The target is a transglutaminase-like cysteine peptidase from Thalassospira sp. FZY0004, or possibly one domain of it: MARPVITIFVRSIPTMLSVSEIDRLVRGCFVYVPDLEEYDVREDWRSHEGAVRAGEVFRGDCDDFALTVAVIAKQEGYAPDDIRLAYVVTETGGGHLVCLIGDQMIDNRMRGPVPDTFPRYQWGSSMSLARPGIWQEVI

The starting design is a 63-residue minibinder: QIRILKFFKKNYSNKEYLKFFKKHFKGKRAEKALEKFEKVLEENPNITGSEALHIFFSILFSL

The site combines a largely charged target loop, V41 to S47, with a hydrophobic patch formed by L67, V71, M127 and L129, a second loop from P132 to W135, and Y87 on a strand. The binder meets the first loop mainly through backbone hydrogen bonds, lays helix 4 across the patch and the second loop, and brings its N-terminus to the target's Y87. All structures here, and all verdicts on whether a mutation helps, harms or preserves binding, are computed rather than measured. Each step mutates the parent, the best binder so far.

Step 1 combines K23Q, H24W and F61T, and scores far below the starting design. The variant has no reliable pose. In the parent, binder K23 only grazes target D44, but binder H24 hydrogen-bonds to the backbone of target E43 and W45, and binder F61 sits against the hydrophobic patch. Threonine is probably too small and polar to replace that ring, although the mutations cannot be judged separately.

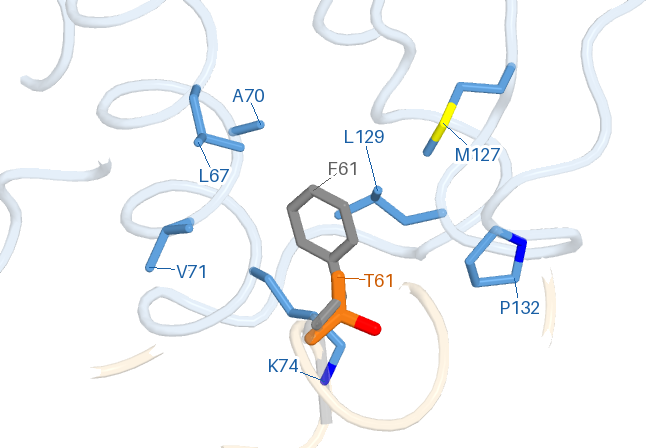
F61T, overlaid on the parent's pose near target L67, V71, M127 and L129, with the old side chain gray, the new one orange and target residues blue. The close-ups each come from a single predicted structure, whose polar contacts are dashed; the text counts only contacts that most of the models share.

In step 2, Q1R and L5F sharply reduce predicted binding. The parent's Q1 makes a backbone hydrogen bond to target Y87, while its L5, on helix 1, rests against target Y87 and W135. A rigid phenyl ring may not fit where leucine does, but the variant cannot be placed with confidence, and the added charge could also matter.

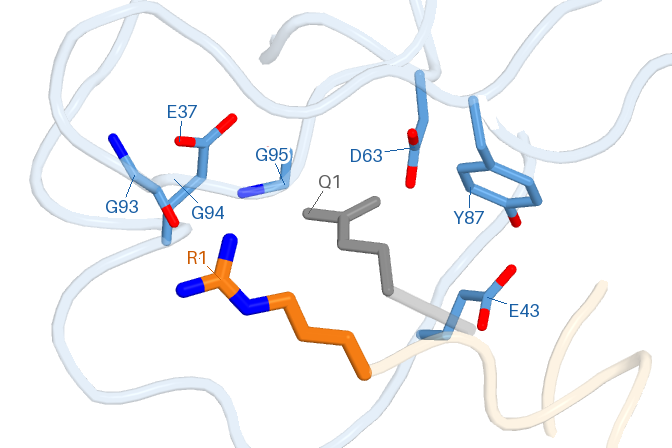
Q1R, overlaid on the parent's pose near target E37, E43, D63 and Y87.

Step 3, with Q1N, R3K and R29L, also scores far below the parent. Binder Q1 and R3 originally make backbone hydrogen bonds, whereas R29, on helix 3, forms a salt bridge with target E49 and lies against target V71. Leucine cannot keep that charge pair, which is one possible reason why no convincing complex emerges.

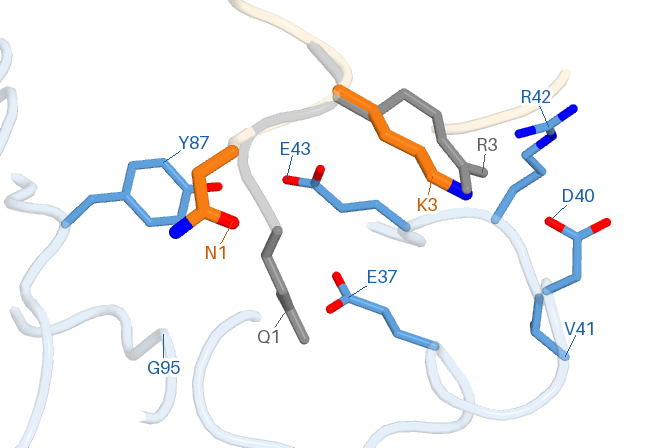
R3K and Q1N beside target R42, E43, Y87 and G95.

H24Y, K26E and F57Y make up step 4, and predicted binding is greatly reduced. In the parent, loop residue K26 pairs its backbone with target W45 and leans on target R46, while binder F57 contacts target W45, M127, P132 and G133. Tyrosine at 57 might bury an unsatisfied hydroxyl, but with the pose uncertain, the other mutations are equally open to suspicion.

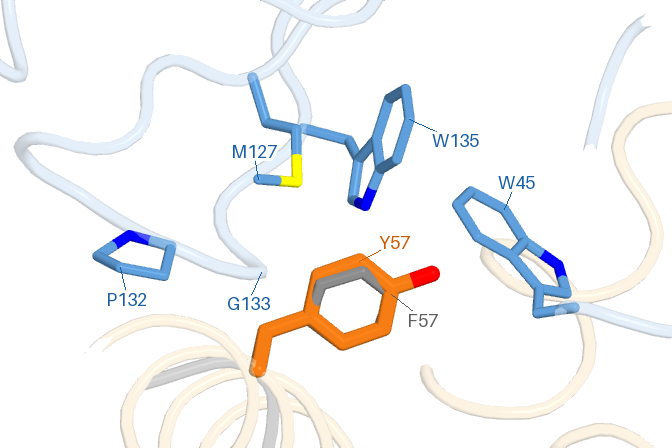
F57Y, overlaid on the parent's pose among target W45, M127, P132, G133 and W135.

Step 5 makes R29K alone and scores far below the parent. The positive charge is retained, yet the binder no longer has a well-defined placement. The contacts with target E49 and V71 therefore seem to depend on arginine itself, perhaps on its longer reach and its flat guanidinium group, which can engage both oxygens of a carboxylate.

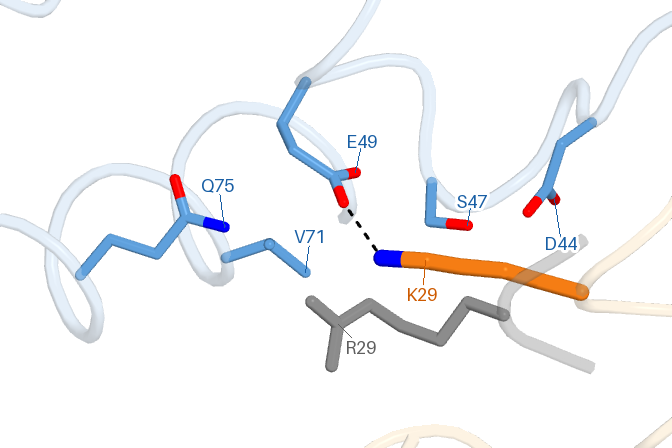
R29K near target S47, E49, V71 and Q75.

With I4M in step 6, predicted binding is improved. The isoleucine, on helix 1, rests against target E43, whereas methionine reaches target W45 and W135. A flexible, unbranched thioether suits indole rings, and exchanging a charged neighbour for aromatic ones plausibly accounts for the gain. I4M is carried forward in the new parent.

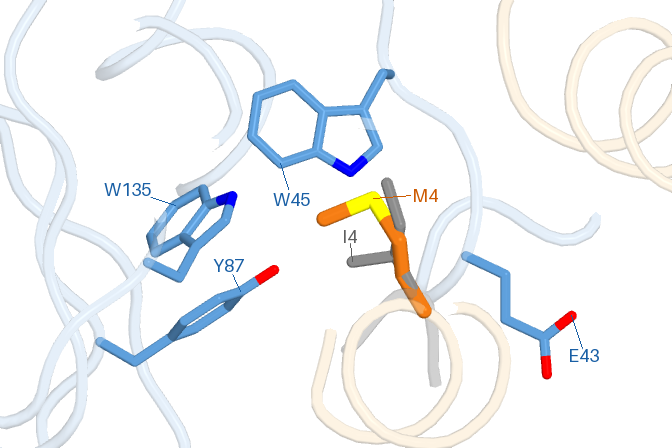
I4M with target E43, W45, Y87 and W135.

Step 7 adds H24G and F61Y, and the variant scores far below this parent. No dependable pose is found. Glycine removes the side chain that lies against target E43 and may loosen binder helix 2, while tyrosine brings a hydroxyl to the nonpolar surface around target L67 and V71. Either could be responsible.

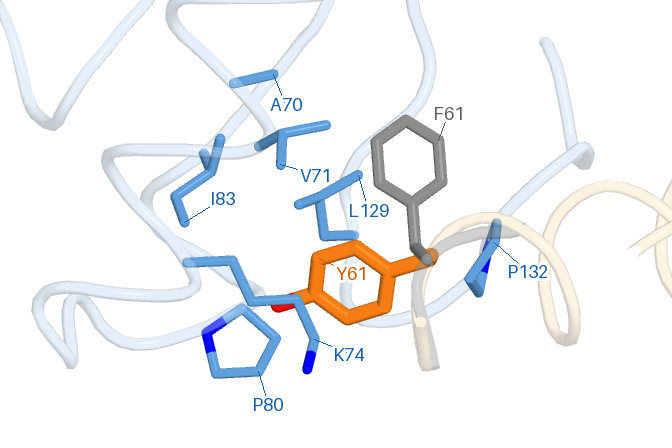
F61Y, overlaid on the parent's pose near target A70, V71, K74 and L129.

Predicted binding falls steeply with R3Q and F57R in step 8. In the current parent, R3 forms a salt bridge with target E43, which neutral glutamine cannot preserve. Arginine at 57 would put a charge where a phenyl ring meets target W45 and M127. Both changes look chemically costly, although the variant's own contacts remain unresolved.

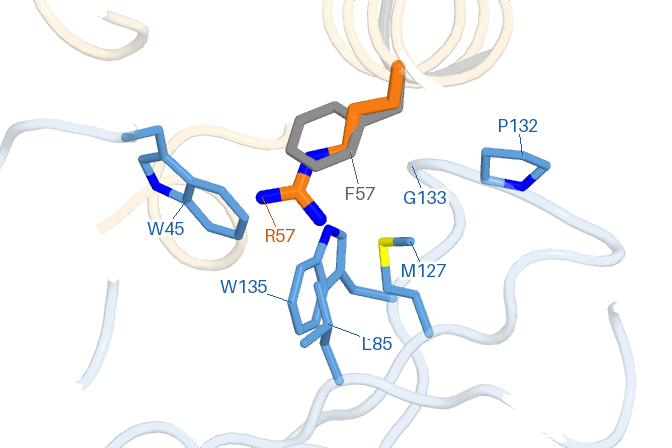
F57R, overlaid on the parent's pose among target W45, L85, M127 and W135.

Step 9 pairs R3N with R29K and scores far below the parent. The mutations replace the arginines that pair with target E43 and E49, and the pose again becomes uncertain. R29K was damaging alone in step 5 and may suffice here, so little can be concluded about asparagine at position 3.

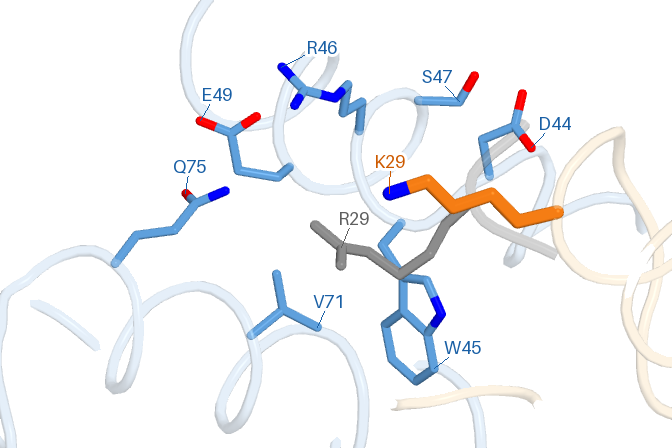
R29K beside target W45, R46, E49 and V71.

In step 10, the single mutation H54I greatly reduces predicted binding. The histidine, on helix 4, hydrogen-bonds to the backbone of target P132 and lies against target I134. Isoleucine could offer nonpolar contact but has no side-chain donor, and the variant lacks a credible pose. This suggests that the hydrogen bond helps to position the helix on the target loop.

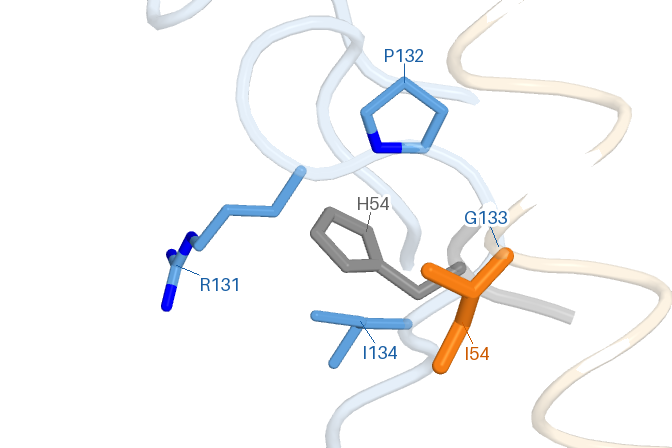
H54I next to target R131, P132, G133 and I134.

Step 11 introduces K26R and G27S, which together score far below the parent. Binder R26 keeps the backbone pairing with target W45 and the contact with target R46, though not the lysine's contact with target D44. Serine at 27 settles against target R46, which glycine only brushed. These modest differences do not explain so large a loss; the binder loop may need the conformational freedom of glycine.

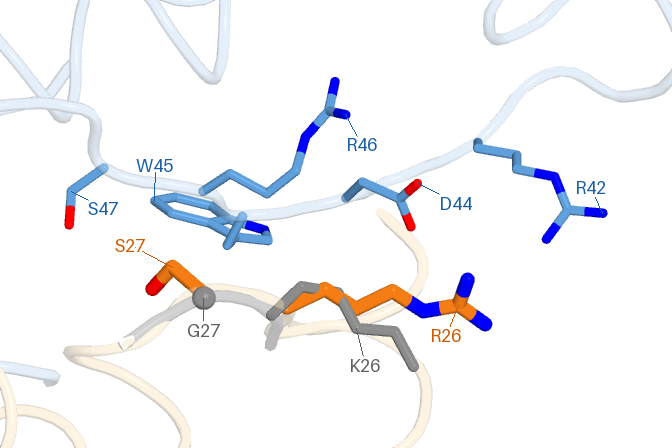
K26R and G27S along target D44, W45, R46 and S47.

L53M, in step 12, leaves predicted binding essentially unchanged. Leucine on helix 4 contacts target G133, and methionine keeps that contact while extending to target W135. The position appears to accept either hydrophobic side chain, with no evident benefit from the longer reach. The parent is retained.

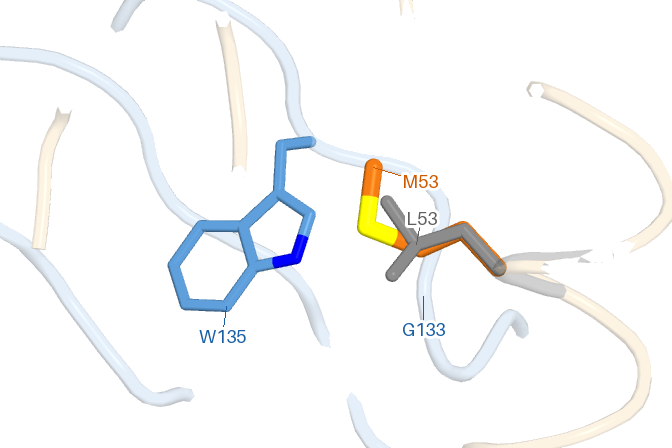
L53M beside target G133 and W135.

Step 13 combines I2F with S58T and scores above the parent. Isoleucine in the binder's N-terminal loop has no persistent partner, whereas phenylalanine lies against target Y87 and G95. Threonine at 58 contacts target P132, as serine did. Elsewhere, binder F57 gains contact with target W135, and binder F61 with target A70. New aromatic packing and a closer seating of helix 4 are both plausible causes, and neither mutation can take sole credit. Both pass into the new parent.

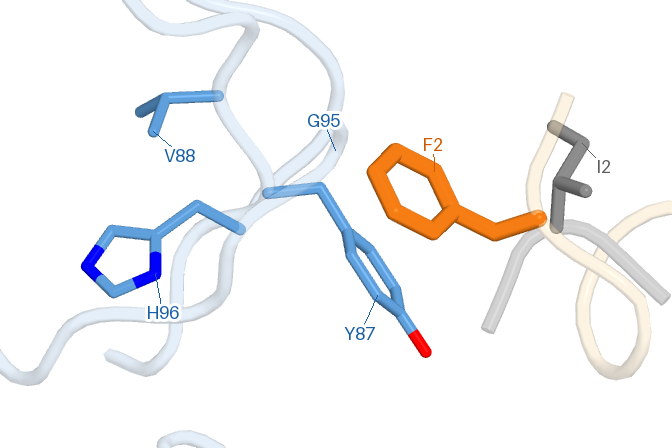
I2F with target Y87, V88, G95 and H96.

R3M, K26P and F61L follow in step 14, and predicted binding is heavily reduced. Binder R3 hardly reaches target E43 in this parent. Proline at 26, however, lacks an amide hydrogen and could disrupt the backbone pairing with target W45, while leucine at 61 offers the hydrophobic patch less surface. There is no trustworthy pose to distinguish these explanations.

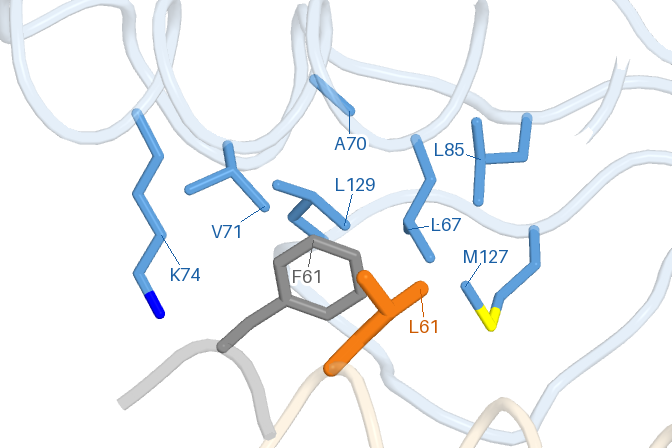
F61L among target L67, A70, V71, M127 and L129.

The step 15 variant, H54S with F57V, scores far below the parent. Both mutations shorten side chains on helix 4, and the binder's placement becomes uncertain. Serine probably cannot reach the backbone of target P132 as histidine does, and valine is unlikely to span target W45, M127 and W135 like the phenyl ring.

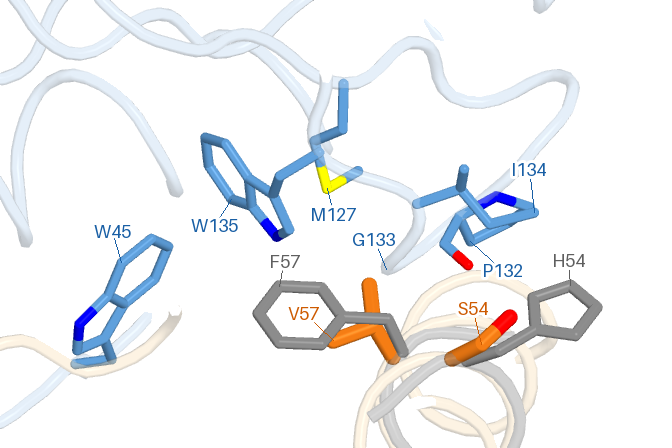
F57V and H54S, overlaid on the parent's pose near target W45, M127, P132, I134 and W135.

Step 16 brings together R3P, L53M and S62D, and predicted binding is improved. Proline rests against target E43, which arginine was only skimming, and may suit the start of helix 1. Methionine at 53 contacts target G133 and W135, as leucine already does in this parent. Aspartate at 62 comes just within reach of target K74, where serine had no stable contact, and might add a weak electrostatic attraction. The neutral result of L53M in step 12 points tentatively to the other two mutations. All three are carried forward.

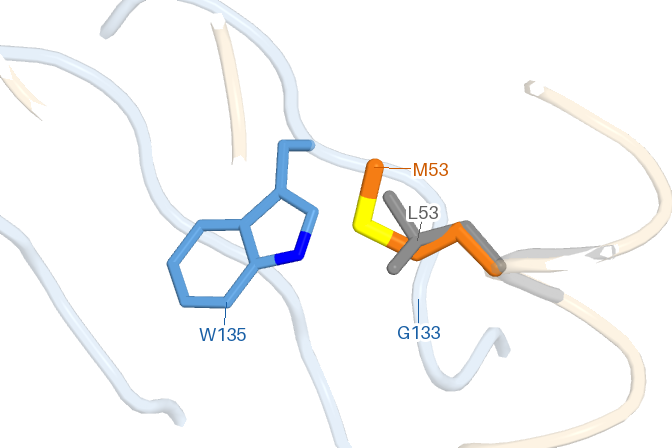
L53M shown with target G133 and W135.

F61W alone, in step 17, scores far below the new parent. Tryptophan keeps the phenylalanine's contacts, including the backbone hydrogen bond to target K74, and also reaches target L85 and P132. At the same time, binder H54 loses its contact with target I134. The larger ring may displace helix 4, so that broader contact at one position costs fit farther along it.

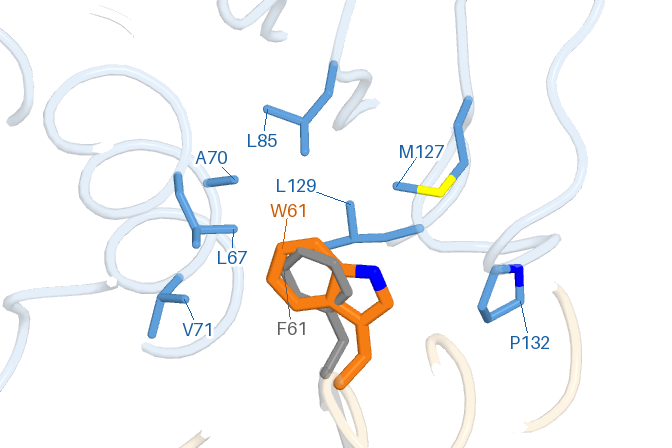
F61W among target L67, V71, L85, M127, L129 and P132.

In step 18, F2W, R29Q and L60V strongly reduce predicted binding. The parent's F2 lies against target Y87, its R29 pairs with target E49, and its L60 only grazes target L67. The variant has no reliable pose. Loss of the salt bridge would fit the earlier replacements of binder R29, though a bulkier ring at 2 or a β-branched residue in helix 4 may contribute.

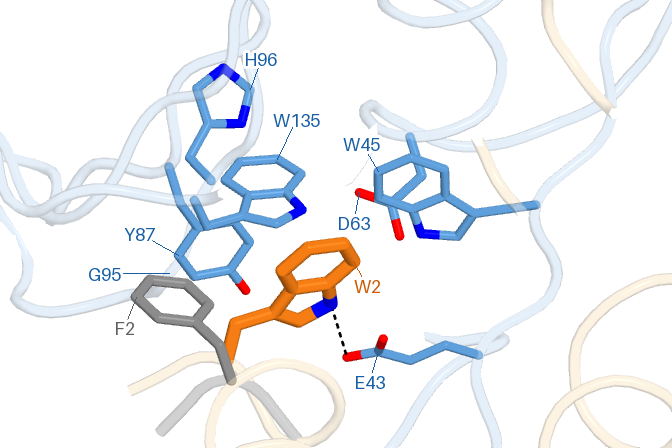
F2W near target Y87, G95, H96 and W135.

The best design overall comes from step 16. It carries I2F, R3P, I4M, L53M, S58T and S62D, scores far above the starting design, and has a confidently predicted interface.

Its sequence is: QFPMLKFFKKNYSNKEYLKFFKKHFKGKRAEKALEKFEKVLEENPNITGSEAMHIFFTILFDL

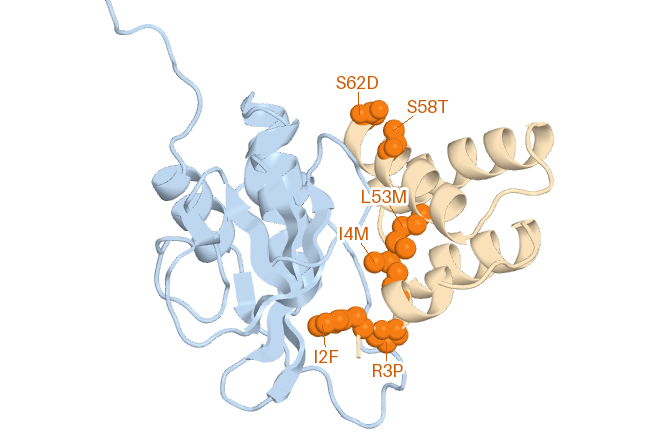
The whole final complex, with the target pale blue, the binder pale orange and the side chains that differ from the start as orange spheres.

Against this target, the predictions favor a binder whose helix 4 presents phenylalanine at 57, against target W45, M127 and W135, and at 61, against the patch around target L67, V71 and L129. They also favor histidine at 54 for the backbone of target P132, and arginine at 29 for target E49. Single mutations support the choices at 29, 54 and 61, whereas position 57 was changed only in combination. The same caution applies to binder residues 24 to 27, where the predictions favor leaving intact the segment that pairs with the backbone of target W45.

The binder's N-terminus offers room for hydrophobic packing. Methionine at 4, reaching target W45 and W135, is the one predicted gain traced to a single mutation; phenylalanine at 2 and proline at 3 belong to favorable combinations, with leucine retained at 5. Position 53 accepts leucine or methionine. The predictions argue against lysine at 29, isoleucine at 54 and tryptophan at 61, and, less directly, against smaller or more polar replacements for the phenylalanines at 57 and 61. At these positions, exact shape and hydrogen-bonding geometry appear to matter more than conserved charge or added bulk.